The surface this nanobody covers is a patch of helices and neighboring loops on an M48 family metallopeptidase from uncultured Alistipes sp. All structures and outcomes here are computed, and none comes from a binding experiment.

The target sequence, possibly one domain of the protein: RAALPPQLDPREEREQTEALRRAAQADLPPRIERLARQKGLRYAGLTIRAARTKWGSCSGRNTISLNLYLMTLPEHLRDFVILHELCHTVHHDHSPRFHALLDRLTGGREKELARELKRFAIRG

The starting nanobody: QVQLQESGGGLVQPGGSLRLSCAASGRTSGTYAWGWFRQAPGKGREFVASITLLVGNTDYTDSVKGRFTISRDNAKNTMYLQMNNLKPEDTATYYCARVKSVNARVSPGDEAHWGQGTQVTVSS

This is the structural model for those sequences.
């Protein structure tokens, strides 16, 4: 880490992370509720946490976990991640049926949005 | 209250390069990203590039992708824009911004602290 570009000092990092957490707690619950309603999908619960490797996840019991770092993404990608996790309440894999559903829910834009999302880093 | 000072603008031939800097001083709490914007004569201010403070996610307007690189040095509280392969259409006043939104894609309407601008002129 001494060979990497300087990062925020620990105090600033905590302040930035807590601001993201507060923003996520205000934005993500009503956002997933709206998207689920609009798309006719249901989920069993929501947790918001910091994660290093995933934007979100969905358990076998349909509890969705969303990464607070979603708040660093443009809204349309935030929506895309949420739709991705909501599709896992129907298909718990990445089969052709999962991709067909996600593509339908995104108006035919699944591949475009997935490619765009790859441009963004996750931090956790 | 943050104060922002841009530097590095100038006159350059097409195909040339410039490196812009923006140094922040004063109180920076409550801001979450850096942005570069530009304004050509007779036009509105447009987004060029952004980088988030904590995560380092970058975004670029399409016309500069592959030619411009935004970076930051958090220890020096400074942001940079490396501009390569400059074109006459890049001619504008370039403004740095420290943005209060946690959003990766910032807009001219977002609450922000602005610098005074530095002129970039690309001319034969």
């Amino acid at each position: 880490r001494a060979a990497l570009p300087p990062q925020l000092d620990p105090r600033e990092e905590r302040e930035q992370t807590e601001a993201l957490r507060r923003a996520a707690q205000a934005d993500l619950p009503p956002r997933i509720e709206r998207l689920a309603r609009q798309k006719g999908l249901r989920y069993a619960g929501l947790t918001i946490r910091a994660a290093r490797t995933k934007w979100g996840s969905c358990s076998g019991r349909n509890t969705i976990s969303l990464n607070l770092y979603l708040m660093t993404l443009p809204e349309h990608l935030r929506d895309f991640v949420i739709l991705h996790e909501l599709c896992h309440t129907v298909h718990h894999d990445h089969s052709p049926r999962f991709h067909a559903l996600l593509d339908r829910l995104t108006g035919g834009r699944e591949k475009e949005l997935a490619r765009e999302l790859k441009r963004f880093a996750i931090r956790g | 209250q943050v104060q922002l000072q841009e530097s590095g603008g100038g006159l350059v031939q097409p195909g040339g390069s410039l490196r812009l800097s923006c140094a922040a001083s004063g109180r920076t709490s409550g801001t979450y990203a850096w942005g570069w914007f530009r304004q050509a004569p007779g036009k509105g201010r447009e987004f060029v590039a952004s980088i988030t403070l904590l995560v380092g996610n970058t975004d670029y307007t399409d016309s500069v992708k592959g030619r411009f690189t935004i970076s930051r040095d958090n220890a020096k509280n400074t942001m940079y824009l490396q501009m390569n392969n400059l074109k006459p259409e890049d001619t504008a006043t370039y403004y740095c911004a420290r943005v209060k939104s946690v959003n990766a894609r910032v807009s001219p309407g977002d609450e922000a602290h602005w610098g005074q601008g530095t002129q970039v002129t690309v001319s034969s």

Residues are numbered sequentially along each chain, not by an antibody scheme. At the start, the binder's CDR1 loop meets the target's Q16 and A19, its CDR2 stretches from the target's L8 across Y69 and T72 to R123, and its CDR3 reaches the target's L20 and L73. Every swap is made in the binder, on the best design so far.

What happens with V55D+N57E in CDR2 and V102L in CDR3? The modelled interface deteriorates sharply. The binder's V55 and N57 lay against the target's T72 and its tail around A121, and V102 met the target's L20, but the variant cannot be placed reliably. Burying new negative charges may be costly, though no swap is tested alone.

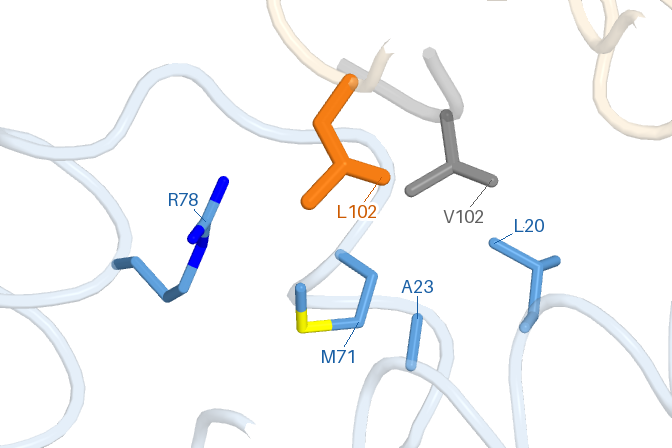
V102L laid onto the earlier pose near target L20, A23 and M71, with the old side chain gray, the new one orange and target residues blue. Each close-up shows one of several predicted models, with close polar atoms joined by dashes; the text goes by what most predictions agree on, which may be fewer bonds.

Does R105Q, in CDR3, make a difference? Predicted binding is essentially unchanged. The arginine had no steady partner and the glutamine only grazes the target's P74, so the starting design stays.

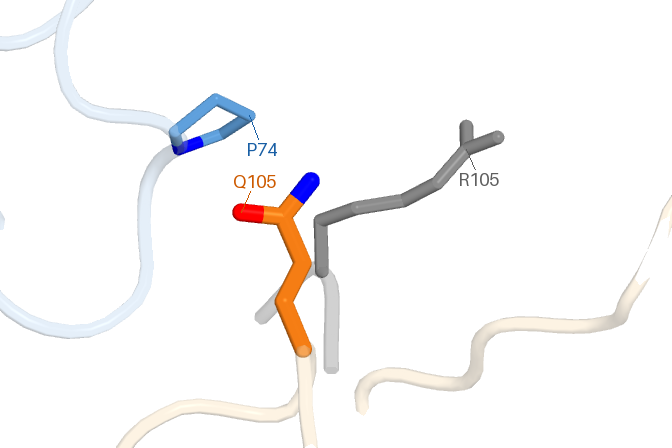
R105Q beside target P74.

How about V102F+A104V, both in CDR3? This pair is predicted to strengthen binding. Where valine met only the target's L20, phenylalanine spans A19, L20 and A23. Position 104 trades the target's L73 for P74 and F120 and forms a backbone hydrogen bond with T72. Fuller coverage of nonpolar surface probably outweighs the loss of the binder's N57 hydrogen bond to that threonine. Both swaps carry forward.

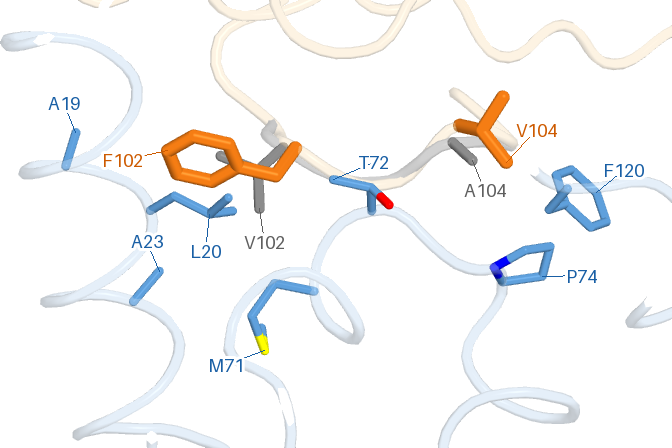
V102F+A104V among target A19, L20, A23, T72, P74 and F120.

What does V55N do in CDR2? It is predicted to boost binding greatly. Valine rested against the target's A121 and R123. Asparagine lies against Y69, T72 and R123, and hydrogen bonds to T72 and the backbone of I122. A compact, neutral amide seems well matched to these polar groups, and this becomes the best design so far.

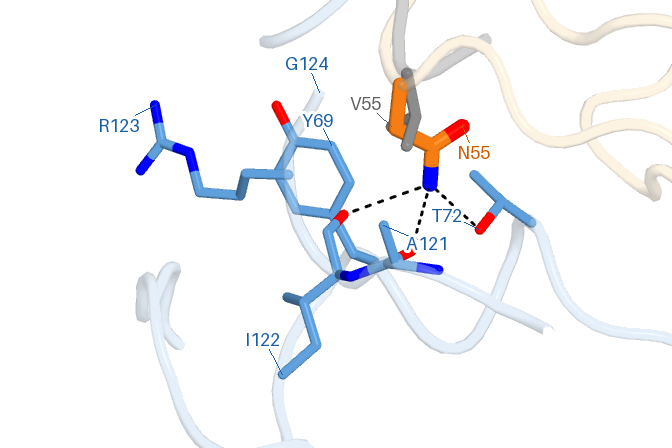
V55N with target Y69, T72, I122 and R123.

Where does the next round, T28A+Y32F in CDR1, lead? The calculation disfavors it. Position 28 gives up a faint touch on the target's E12, while phenylalanine meets the target's Q16 and A19 just as tyrosine did. The binder's L54 also leaves the target's L20, but these small changes do not clearly explain the result.

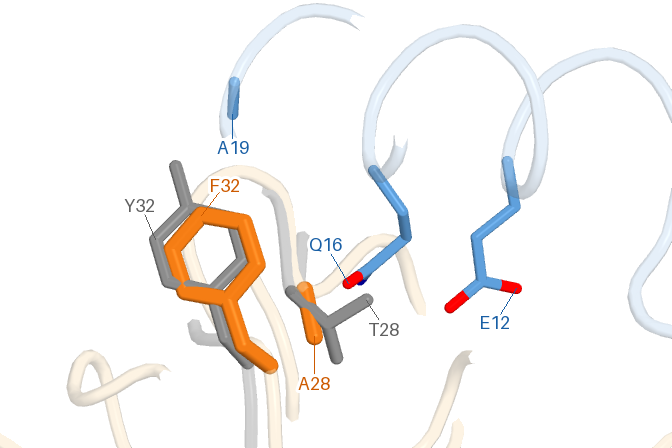
T28A+Y32F near target E12, Q16 and A19.

Would L54G in CDR2 with F102Y in CDR3 help or hurt? The pair is expected to hurt. Leucine sat among the target's E13, Q16, L20 and Y69, a space glycine has no side chain to fill. Tyrosine gains a hydrogen bond to the target's Q16 but loses A23 and M71, and the binder shifts. Either swap could be responsible.

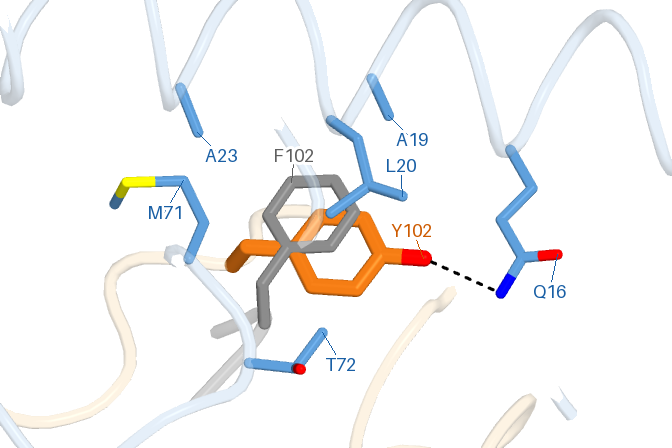
F102Y with target Q16, A19, L20, A23 and M71.

And T31Y in CDR1 with L54S? These are predicted to weaken binding severely. Position 31 keeps its hydrogen bond to the target's Q16, which uses the binder's backbone. Serine only skims the leucine's site, and the binder moves, breaking the salt bridge between its D59 and the target's R119. Suspicion falls on position 54, without proof.

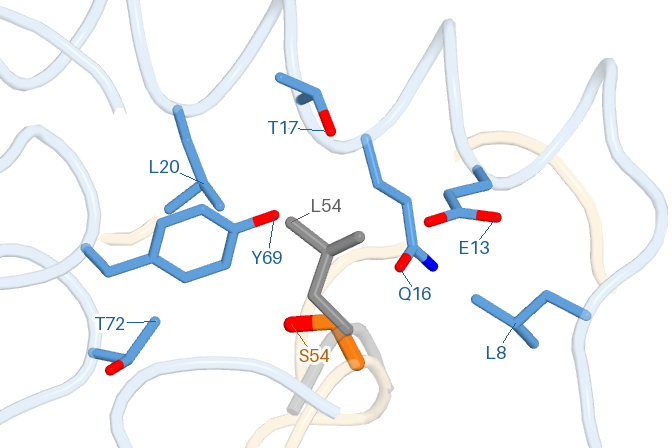
L54S near target E13, Q16, L20 and Y69.

What does L54T do by itself? The modelled interface deteriorates. Threonine merely brushes the target's Q16, Y69 and T72, and the binder's T31 and L53 lose their hold on Q16. This single swap suggests that the site needs more nonpolar bulk than a short, polar side chain supplies.

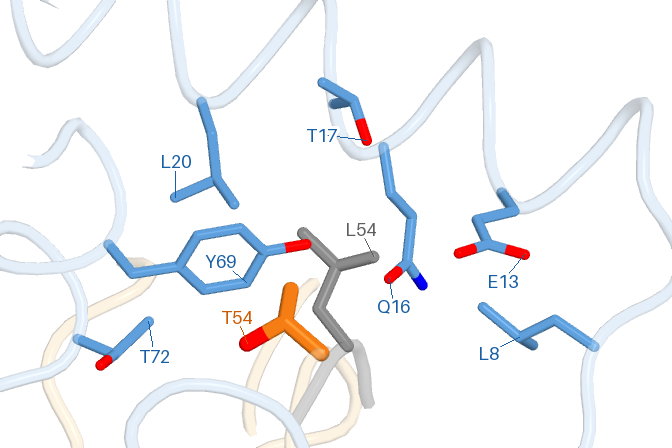
L54T near target Q16, L20, Y69 and T72.

How does L53W+D59L+N103A, spanning CDR2 and CDR3, fare? It is strongly disfavored by the calculation. Tryptophan keeps the target's Q16 and adds L8, but leucine at 59 cannot form the salt bridge to the target's R119. Alanine at 103 retains only part of a light contact along the target's M71 to R78. The lost charge pair is one plausible cause.

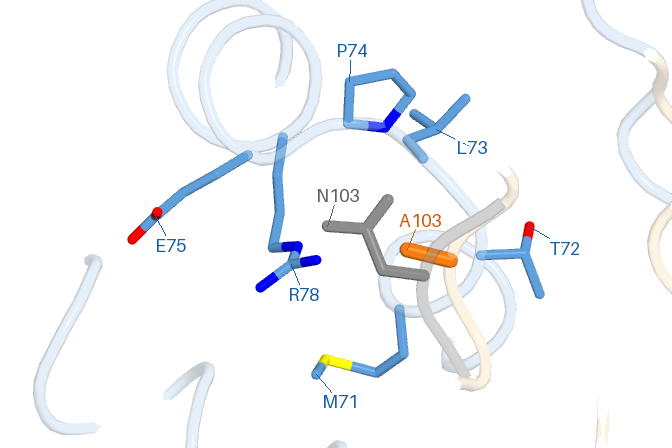
N103A beside target M71, T72, L73, P74, E75 and R78.

What follows from T31V+N55Y+R98N, one swap in each CDR? Predicted binding diminishes drastically, and no dependable placement emerges. The binder's T31 had bonded to the target's Q16 through its backbone, and R98 hardly reached the target's E12. Tyrosine may be too large to reproduce the hydrogen bonds of N55, although the other swaps could contribute.

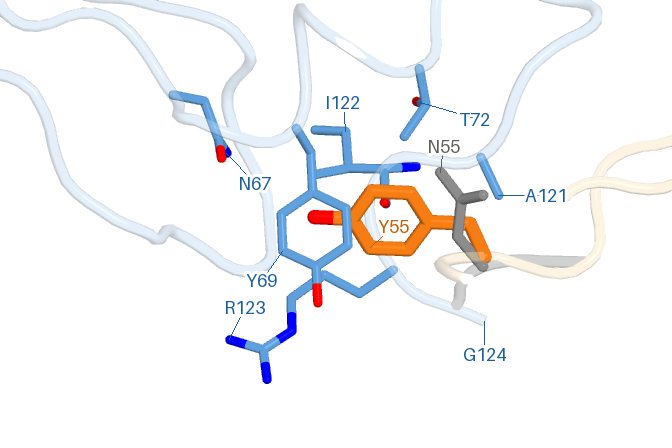
N55Y laid onto the earlier pose near target Y69, T72, I122 and R123.

Now consider L54F+F102H+V104I: what changes? The calculation finds it about level with the best design so far. Phenylalanine at 54 keeps the leucine's partners and adds the target's R123. As the binder shifts, histidine moves along to the target's A23 and A26 and hydrogen bonds to D27, while isoleucine loses the valine's contacts. Gains and losses may cancel, and nothing is carried forward.

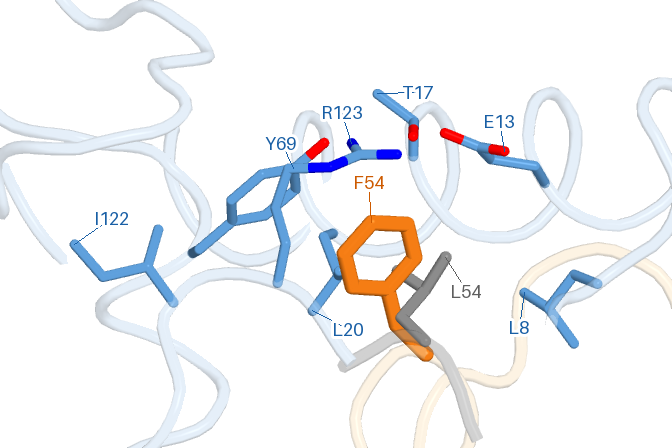
L54F among target E13, L20, Y69 and R123.

What comes of T28N in CDR1 with L53I+N57L in CDR2? The modelled interface improves. Asparagine turns a slight touch on the target's E12 into a hydrogen bond, while isoleucine holds the target's Q16 more loosely than leucine did. Leucine at 57 gives up a hydrogen bond to the target's A121 backbone but lies across T72, F120 and A121, a largely nonpolar surface that likely suits it. The credit cannot be divided, and all three swaps are kept.

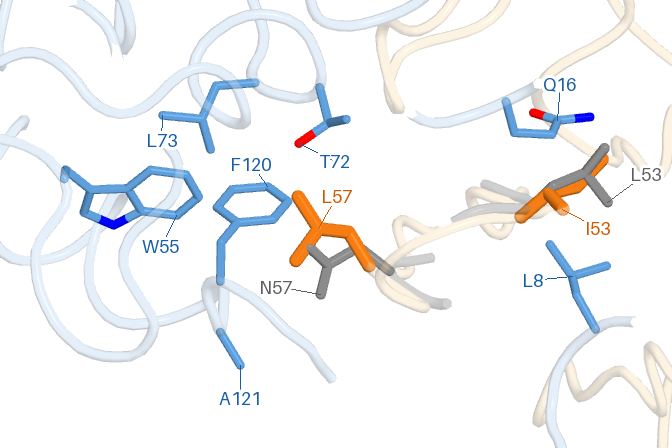
L53I+N57L near target L8, Q16, T72, F120 and A121.

How does the design respond to Y32F+F102V+R105I? The combination is expected to hurt badly, and the model finds no trustworthy arrangement. The binder's Y32 had met the target's Q16 and A19, and R105 had come to rest on P74. Valine at 102 probably cannot cover the target's A19, L20, A23 and M71 as the ring did, but its share of the loss is unknown.

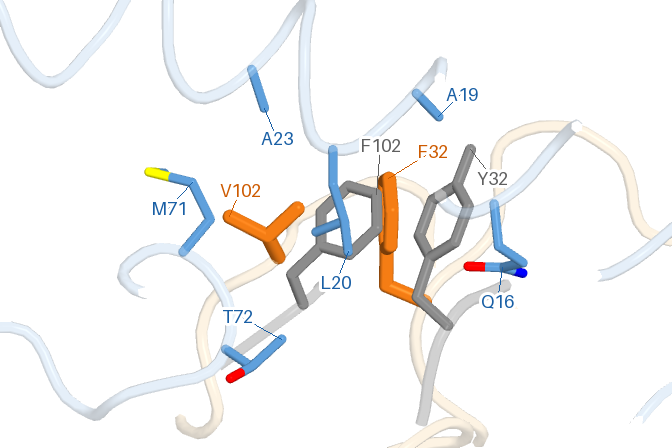
Y32F+F102V near target Q16, A19, L20, A23 and M71.

Does V104T, which nearly preserves the side chain's shape, matter? It is predicted to weaken binding by a wide margin. The backbone hydrogen bond to the target's T72 and the F120 contact survive, but the P74 contact goes, and the binder's L54 slips off the target's L20. A hydroxyl in place of a methyl likely sits poorly between proline and phenylalanine.

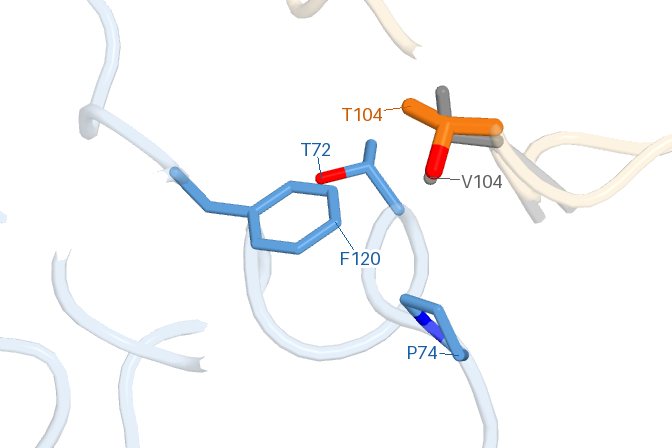
V104T with target T72, P74 and F120.

What about T31H+L54W+R105Y, across all three CDRs? The calculation disfavors it heavily and gives no reliable position for the binder. All the replaced residues touched the target: T31 at Q16, L54 at Q16, L20 and Y69, and R105 at P74. Tryptophan may overfill a site that accommodated phenylalanine, but the cause remains uncertain.

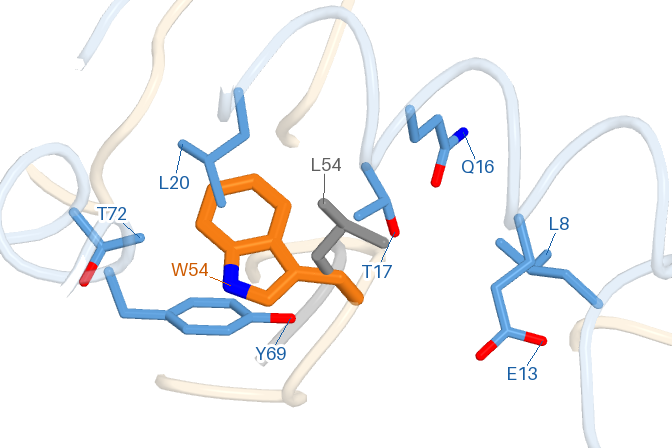
L54W near target Q16, L20 and Y69.

The best design overall carries T28N+L53I+V55N+N57L+V102F+A104V. It is predicted to bind far more strongly than the start, with a confidently modelled interface.

Its sequence: QVQLQESGGGLVQPGGSLRLSCAASGRNSGTYAWGWFRQAPGKGREFVASITILNGLTDYTDSVKGRFTISRDNAKNTMYLQMNNLKPEDTATYYCARVKSFNVRVSPGDEAHWGQGTQVTVSS

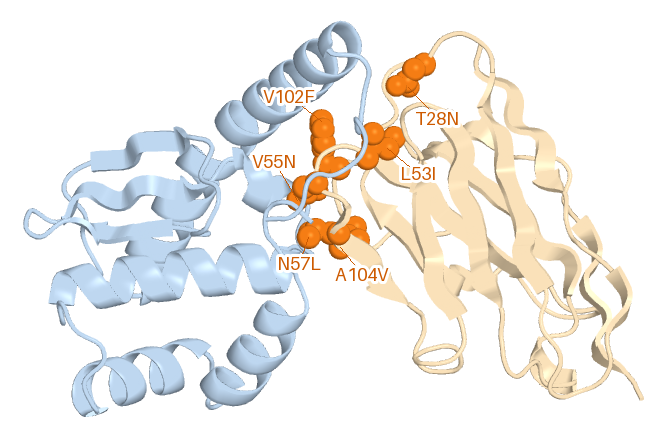
The final complex, with the target pale blue, the binder pale orange and side chains that differ from the start as orange spheres.

For this target, the predictions favor nonpolar coverage around a few well-placed polar groups. The clearest preferences are asparagine at binder position 55, bonding to the target's T72 and I122 backbone, valine at 104 against P74 and F120, and leucine or possibly phenylalanine at 54 among Q16, L20 and Y69. Combined swaps also support phenylalanine at 102 over the target's A19 to A23, leucine at 57 beside F120, asparagine at 28 facing E12, and keeping Y32 near Q16 and aspartate at 59 opposite R119.

The predictions discourage small or polar residues at binder position 54 and threonine at 104. Less certainly, since these appeared only in combinations, they argue against acidic residues at 55 and 57, tyrosine at 55 and tryptophan at 54.